A seminar walk through one designed binder for a PilZ domain

Start with a tyrosine. It sits in a loop of the target, with its broad aromatic ring exposed, and in the starting model six residues of the binder gather around it. The target is a bacterial PilZ domain-containing protein, from a family best known for sensing the signalling molecule cyclic di-GMP. The binder is a 92-residue minibinder made of helices. All of the structures and outcomes here were computed by a model, and nothing was measured in the laboratory.

The target sequence: MKEERRFPRASINTQYCLIGDRGGARGKAKNISPVGVFVHTGESMHVGDRVQINVHLPQYHGSVVSRAEVVWICPKHESCGDQGVGLKWIELSRSDVFRLDNFVRHYQEA

The starting binder sequence: MSEKDRKIAERIKKLVTKKYIKKTKEIIYSKGVAKKFANLLGEMYNDIIELSKENKLPPEVYELIASDVTAKVVDEYVKLIKERLAEEARNQ

The two are predicted to dock like this:
Amino acid sequence: MKEERRFPRASINTQYCLIGDRGGARGKAKNISPVGVFVHTGESMHVGDRVQINVHLPQYHGSVVSRAEVVWICPKHESCGDQGVGLKWIELSRSDVFRLDNFVRHYQEA
Amino acid sequence: MSEKDRKIAERIKKLVTKKYIKKTKEIIYSKGVAKKFANLLGEMYNDIIELSKENKLPPEVYELIASDVTAKVVDEYVKLIKERLAEEARNQ
């Protein structure tokens, strides 16, 4: 049985960027919601890490630019994908929450 | 994708990539560089959206442009930050 989520998620395959004062990284964001984003990354990360992230949204929806916190890490051998990381937004603006909620509720990939 | 759309997309990619690599170089030694670069990426996305809409490009073409340009500009940021850090380490 599929678990019911408090906030719906959209499946995406768009680019994200981690931006830091000492470096950065990019990769693919695989799903997104008003509460967070799941990404594939080659970076070594730990639960509780805080990052600056920019996630591209398809269909002219722009991007989400936010701080985020790692809340779980998918083990390499699990079905959630290679090196998957779940992030929650930190202080996402109210307008971005509404924009992202609207995107998630209406987005249909192909 | 039409050949017309493909040619327009290549022109937009080249124009925006060049513009934002230049802007990235201009800020790379600033204090708070990560925040400044994040703001530059926001400007870059707006430029790509405006150019894509002006040329009536389909959303999937816009997404290809945004992905390609973002990759190139972020890779440049990463390169430049590493060069800055290496320079700072040698001067200590």
């Amino acid at each position: 049985m599929k678990e019911e989520r408090r906030f719906p998620r959209a499946s995406i395959n768009t680019q994200y960027c981690l931006i830091g004062d000492r470096g950065g990284a990019r990769g693919k964001a695989k799903n997104i919601s008003p509460v967070g984003v799941f990404v594939h990354t080659g970076e070594s990360m730990h639960v509780g890490d805080r990052v600056q992230i920019n996630v591209h949204l398809p269909q002219y929806h722009g991007s989400v630019v936010s701080r985020a916190e790692v809340v779980w890490i998918c083990p390499k051998h699990e079905s959630c994908g290679d090196q998957g990381v779940g992030l929650k937004w930190i202080e996402l603006s109210r307008s971005d929450v509404f924009r992202l909620d609207n995107f998630v509720r209406h987005y249909q990939e192909a | 994708m039409s050949e017309k759309d493909r040619k327009i997309a290549e022109r937009i990619k080249k124009l925006v990539t060049k513009k934002y690599i230049k802007k990235t170089k201009e800020i790379i030694y600033s204090k708070g560089v990560a925040k400044k670069f994040a703001n530059l990426l926001g400007e870059m996305y707006n430029d790509i959206i405006e150019l894509s809409k002006e040329n009536k490009l389909p959303p999937e073409v816009y997404e290809l442009i945004a992905s390609d340009v973002t990759a190139k500009v972020v890779d440049e940021y990463v390169k430049l930050i590493k060069e800055r850090l290496a320079e700072e380490a040698r001067n200590q």

That tyrosine is the target's Tyr60. Around it the binder places Ile49, Ser52 and Lys53 from its second helix, Leu57 from the following loop, and Pro59 and Tyr62 from its third helix. Further along the site, the target offers strands carrying Cys17, Ile19 and Arg26, and the binder's Asp75 forms a salt bridge with that arginine. Each variant below is compared with the best design so far, which I will call the reference.

The first variant carried P59T, at the start of the binder's third helix. Pro59 rested against the target's Tyr60. The variant scored level with the reference, which stayed as it was. Thr59 kept the tyrosine contact and added one to Gln59 of the target. Both side chains are small, which may be why the exchange mattered so little.

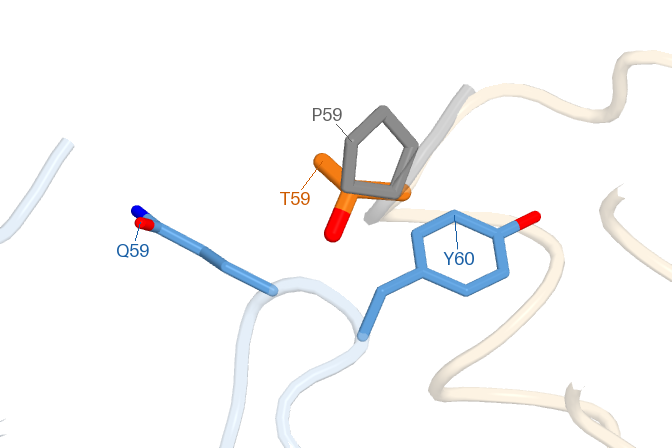
Close-up of P59T, with the old side chain in gray, the new one in orange and the target's Gln59 and Tyr60 in blue. In every panel, a dashed line is a polar contact in that particular model; a bond that most other predictions lack is treated as absent in the text.

Next came A71V, midway along the third helix, where Ala71 lay against the target's Arg26. Predicted binding was essentially unchanged, so the reference stood. Val71 still met Arg26, while the neighbouring Thr70 lost its contact with the target's Gln15. The slightly larger greasy side chain perhaps gained too little to register.

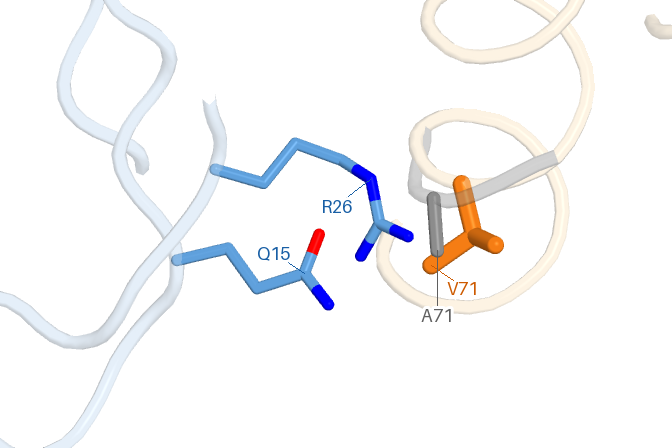
Close-up of A71V, with the target's Gln15 and Arg26.

The third variant tested V74F, one helical turn further on. Val74 touched Cys17 and Arg26 of the target. This variant scored above the reference and was predicted to boost binding, so it became the new reference. Phe74 reached Cys17, Leu18, Ile19, Gly24, Ala25 and Arg26, a much wider stretch of the strands. The likely reason is size: a large aromatic ring covers more of this mostly nonpolar surface than valine can.

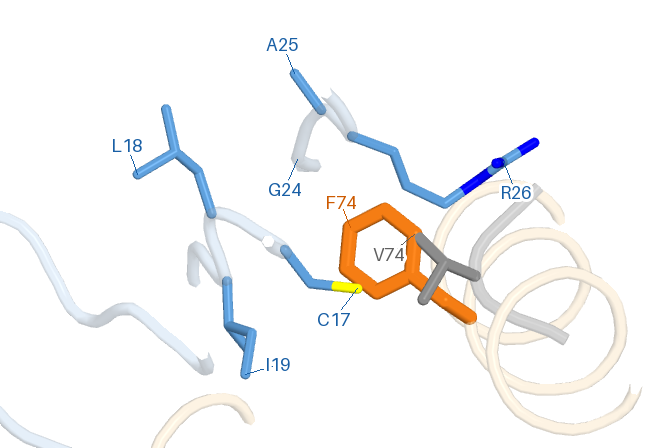
Close-up of V74F, with the target's Cys17, Leu18, Ile19, Gly24, Ala25 and Arg26.

With Phe74 in place, E83K reversed a charge on the third helix. Glu83 had no steady contact with the target. The variant came out about even with the reference, which was kept. Lys83 made no steady contact either, so a muted response is what one might expect from a position outside the interface.

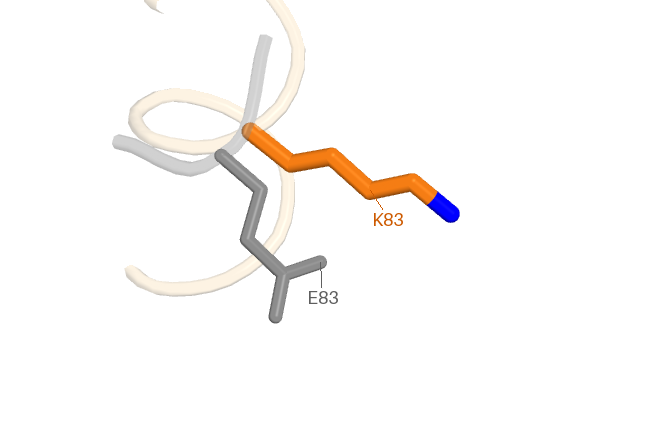
Close-up of E83K, where no target residue is close enough to be drawn.

Then K53R, near the end of the second helix, where Lys53 lay along the target's Tyr60. No real difference in predicted binding appeared, and the reference carried on unchanged. Arg53 held the same contact. Both side chains are long and positively charged, which probably explains how readily one stood in for the other.

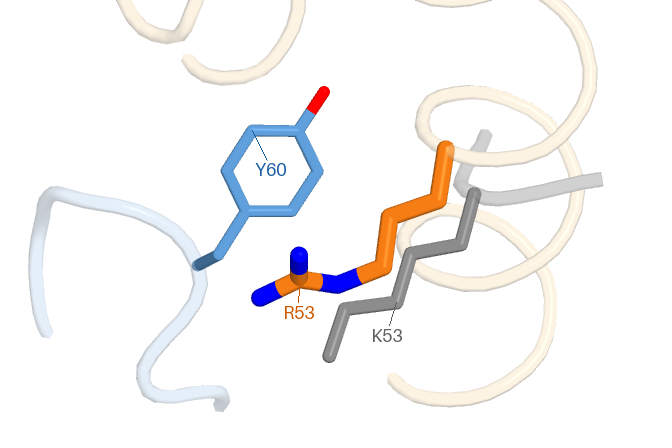
Close-up of K53R, with the target's Tyr60.

S67V replaced a small polar residue on the third helix with a greasy one. In the reference, Ser67 made only a marginal contact with the target's Gln15. The variant scored on a par with the reference and was not carried forward. Val67 was just as marginal, although the binder's Tyr45 picked up a contact with Gly62 of the target. With so little contact at stake, polarity here seems to have counted for little.

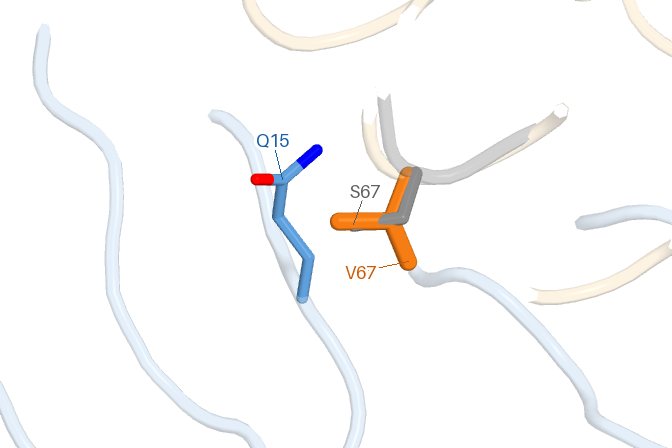
Close-up of S67V, with the target's Gln15.

G32N fell in the loop just before the second helix, where Gly32 lightly brushed the target's Asp21. Its predicted binding matched the reference, which remained in place. Asn32 grazed the same aspartate and formed no recorded hydrogen bond with it. A polar side chain that finds no firm partner would be expected to add little.

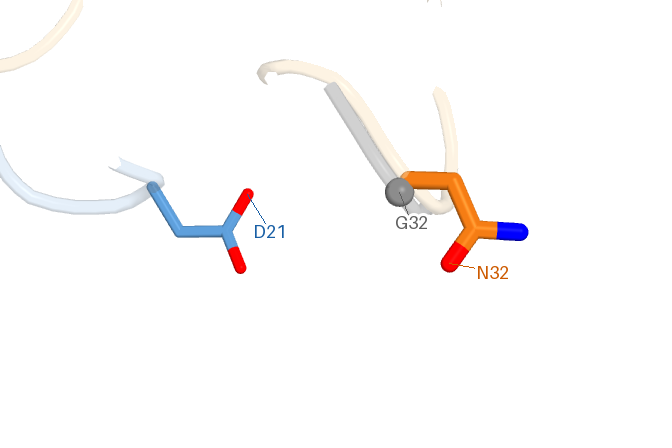
Close-up of G32N, with the target's Asp21.

A38G trimmed the second helix. Ala38 sat against the target's Gln52. The result was again roughly level, and the reference was retained. Gly38 had only glancing contacts with Ile19, Gln52 and Val65. Glycine has no side chain beyond a hydrogen, so the weaker contact makes sense; the contacts don't explain why that loss went unpunished.

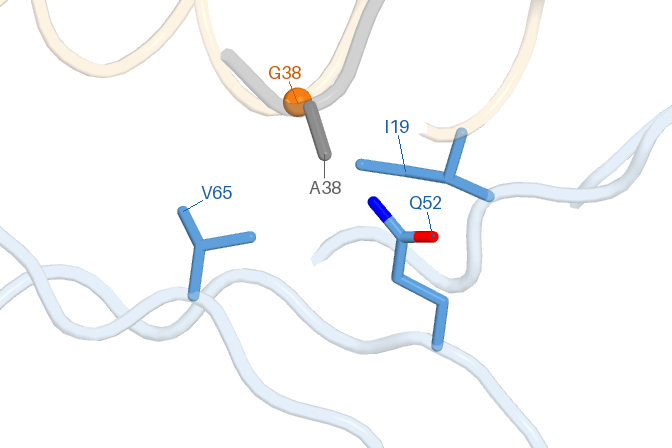
Close-up of A38G, with the target's Ile19, Gln52 and Val65.

Position 67 returned with S67N. Ser67, as before, had only a slight contact with the target's Gln15. This variant too was predicted to bind about as well as the reference, and was set aside. Asn67 touched Gln15 and His56 of the target, both only lightly. Serine, valine and asparagine all scored alike here, which suggests that the side chain at this position has little influence.

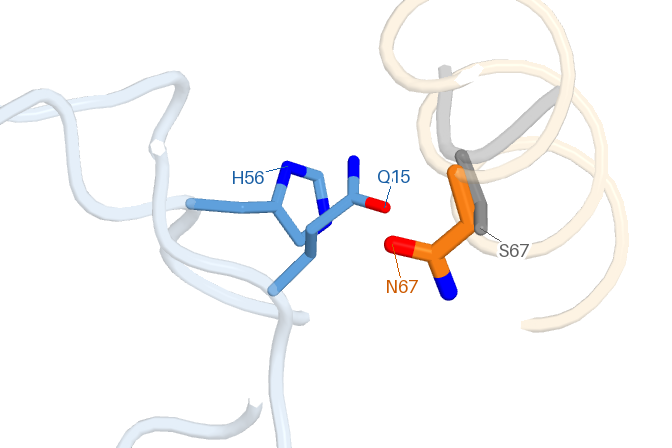
Close-up of S67N, with the target's Gln15 and His56.

A34K put a long, charged side chain near the start of the second helix. Ala34 touched Ile19, Gly20 and Asp21 of the target, and its backbone hydrogen-bonded to Asp21. The variant scored much the same as the reference, which stayed. Lys34 kept the three contacts but lost the backbone hydrogen bond. Nearby, the binder's Val78 gained Gly23, while Ile81 exchanged Arg22 for Asp21. Lysine's positive charge may suit a neighbouring aspartate, perhaps offsetting the lost bond, though no salt bridge was seen.

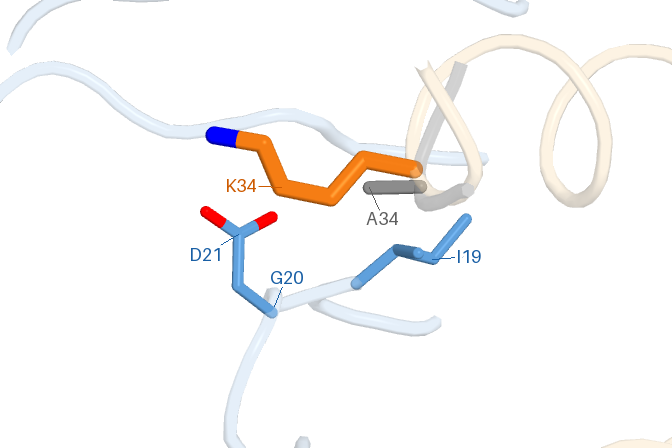
Close-up of A34K, with the target's Ile19, Gly20 and Asp21.

P58S changed the loop leading into the third helix, where Pro58 lightly touched the target's Tyr60. Predicted binding held steady, and the reference was not replaced. The backbone of Ser58 hydrogen-bonded to Tyr60, and the binder's Glu63 formed a hydrogen bond with His56. Against that, Ser52 lost Tyr60, Glu63 lost the target's Pro58, and Phe74 lost Ile19. Gains and losses may simply have balanced.

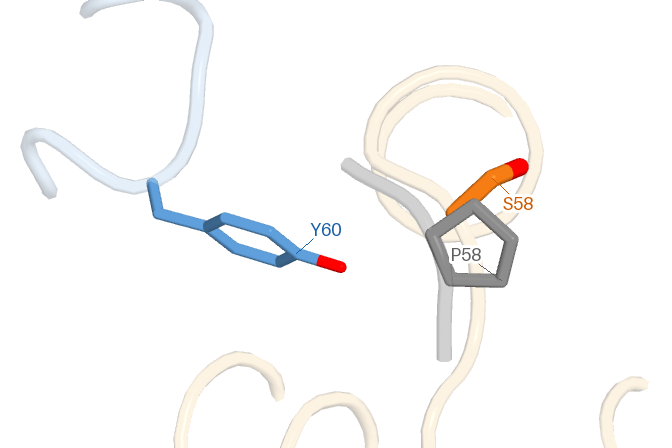
Close-up of P58S, with the target's Tyr60.

I81L swapped one greasy side chain for another of the same size, towards the end of the third helix. Ile81 lay against the target's Arg22. The variant neither gained nor lost appreciably in score, so the reference stood. Leu81 touched Asp21, Arg22 and Gly23, and the backbone of the binder's Val33 gained a hydrogen bond to Asp21. The two side chains are so alike in size and polarity that a near tie is unsurprising.

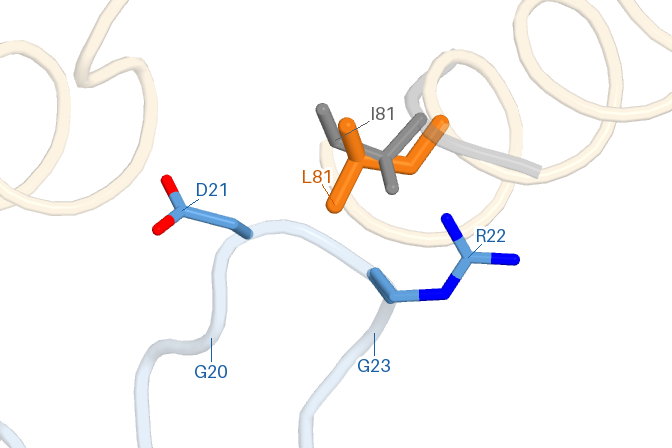
Close-up of I81L, with the target's Gly20, Asp21, Arg22 and Gly23.

F74Y returned to position 74, adding a hydroxyl group to the ring. Phe74 covered Cys17, Leu18, Ile19, Gly24, Ala25 and Arg26 of the target. The variant scored below the reference and was predicted to diminish binding, so Phe74 was kept. Tyr74 held most of those contacts and its side chain hydrogen-bonded to the backbone of Leu18 and Ala25, but it lost Ile19. Elsewhere, the binder's Ala34 lost Asp21 and Val78 lost Gly24. A plausible reading is that a polar hydroxyl is poorly suited to this largely greasy patch, and that the new hydrogen bonds did not make up for it.

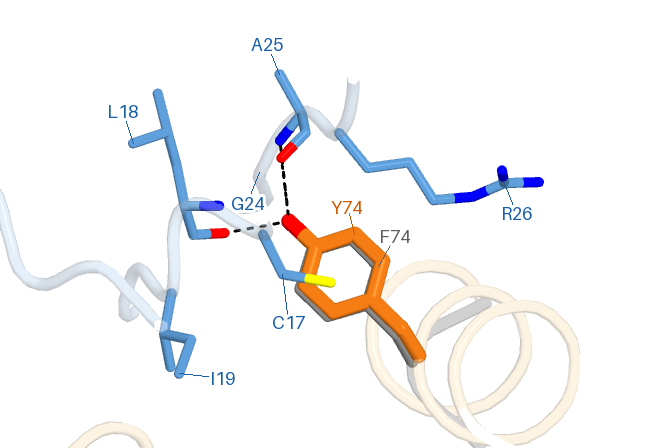
Close-up of F74Y, with the target's Cys17, Leu18, Ile19, Gly24, Ala25 and Arg26.

I81V shortened the side chain at position 81, where Ile81 met the target's Arg22. The outcome was indistinguishable from the reference, which continued. Val81 kept the arginine contact, and the side chain of the binder's Arg84 hydrogen-bonded to the backbone of Asp21. Isoleucine, leucine and valine all performed alike, so a greasy side chain of modest size appears to be enough.

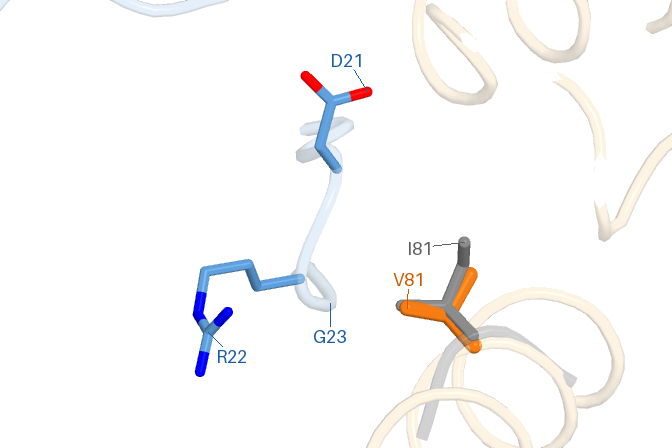
Close-up of I81V, with the target's Asp21, Arg22 and Gly23.

F37W enlarged an aromatic residue on the second helix. Phe37 rested on the target's Ile19. The variant tied with the reference, and Phe37 was retained. Trp37 still covered Ile19, and the backbone of the binder's Ala38 gained a hydrogen bond to Asn54. In exchange, Ala34 lost Asp21, Glu63 lost Pro58, and Phe74 lost Leu18. The extra bulk may have brought small shifts that cancelled out.

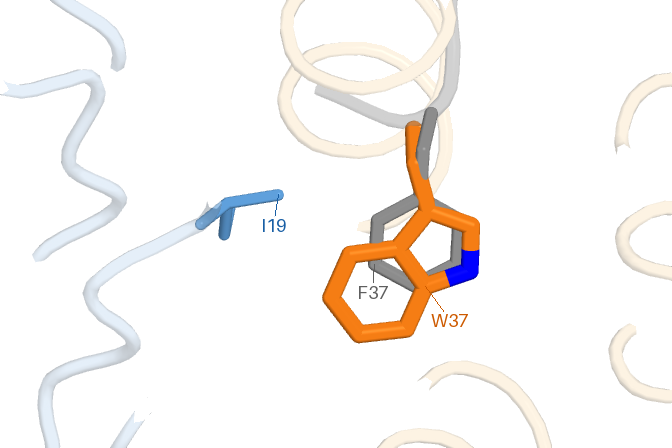
Close-up of F37W, with the target's Ile19.

P59I revisited the start of the third helix, where Pro59 touched the target's Tyr60. Once more the score barely moved, and the reference was unchanged. Ile59 met both Gln59 and Tyr60, and the binder's Glu63 hydrogen-bonded to His56, while Ser52 lost Tyr60. Proline, threonine and isoleucine all served equally well, perhaps because each offers some nonpolar surface to the tyrosine ring.

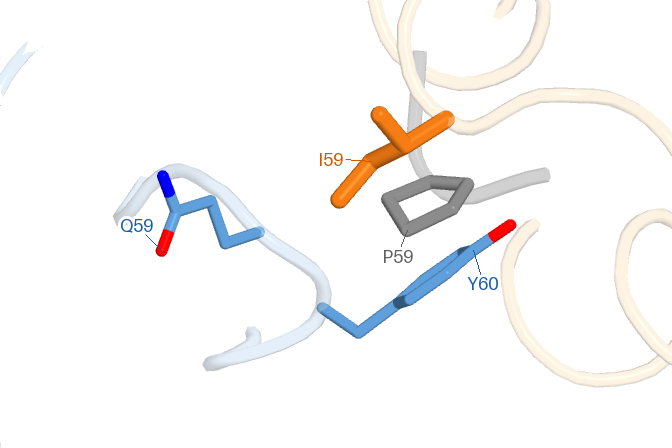
Close-up of P59I, with the target's Gln59 and Tyr60.

A66N placed a polar side chain on the third helix, where Ala66 only skimmed the target's His56. The variant scored above the reference and was predicted to boost binding, so it became the new reference, now carrying both Phe74 and Asn66. Asn66 hydrogen-bonded to His56 and lay against it. The binder's Tyr45 also gained a hydrogen bond to Asn54 and a contact with Val65, while Leu41 lost Asn54, Ile49 lost Tyr60 and Tyr62 lost His56. The probable reason is polarity: asparagine can hydrogen-bond with histidine, and alanine's side chain cannot.

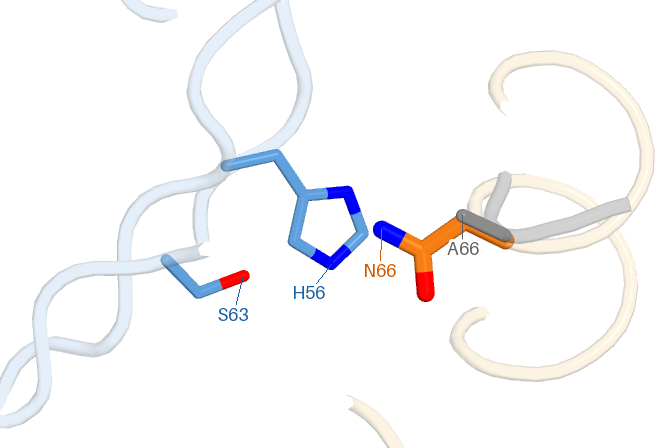
Close-up of A66N, with the target's His56 and Ser63.

L57D put a negative charge in the loop between the second and third helices. The backbone of Leu57 hydrogen-bonded to the target's Tyr60. The variant scored below the reference and was predicted to diminish binding, so Leu57 was kept. The backbone hydrogen bond survived in Asp57, but Ser52 and Lys53 both lost Tyr60, and Tyr45 lost His56; Leu41 regained Asn54. A charged side chain in place of a greasy one may have disturbed the packing around the tyrosine, though the contacts do not show how.

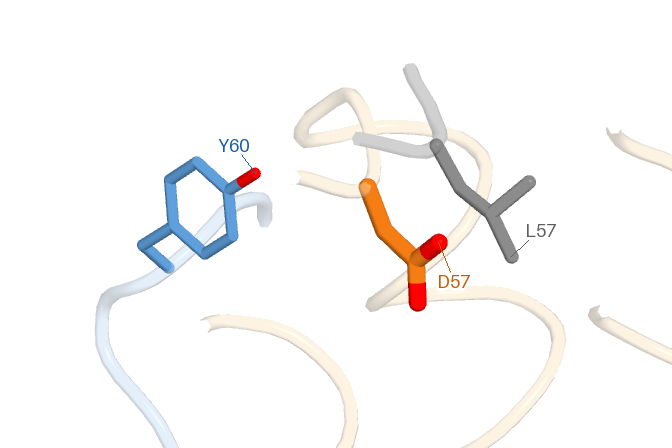
Close-up of L57D, with the target's Tyr60.

The best design overall was therefore the one carrying V74F and A66N, and it scored far above the starting binder, with a confidently predicted interface.

The final binder sequence: MSEKDRKIAERIKKLVTKKYIKKTKEIIYSKGVAKKFANLLGEMYNDIIELSKENKLPPEVYELINSDVTAKVFDEYVKLIKERLAEEARNQ

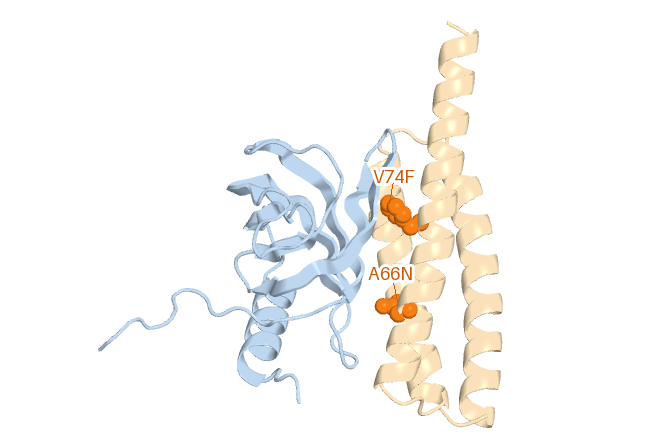
The whole final complex, with the target in pale blue, the binder in pale orange and the side chains that differ from the start as orange spheres.

So what does this target want from a binder? The predictions favor a large, purely nonpolar aromatic at position 74, spread over the strands from Cys17 to Arg26: phenylalanine scored above valine, and tyrosine scored below phenylalanine. They favor a side chain at position 66 that can hydrogen-bond with His56, as asparagine does and alanine cannot. Around Tyr60, they favor keeping leucine at position 57 and avoiding aspartate there, while position 59 accepts several side chains with some nonpolar surface and position 53 accepts either lysine or arginine. Near Arg22, position 81 is content with any of three greasy residues. Positions 32, 67 and 83, where contact is slight or absent, offered little to gain from the changes tried. Asp75, paired with Arg26, and Tyr77, which meets Ile19 and hydrogen-bonds to the backbone of Gly20, look like sensible anchors, but neither was varied, so their importance remains an inference. Whether any of these designs truly binds is still unknown.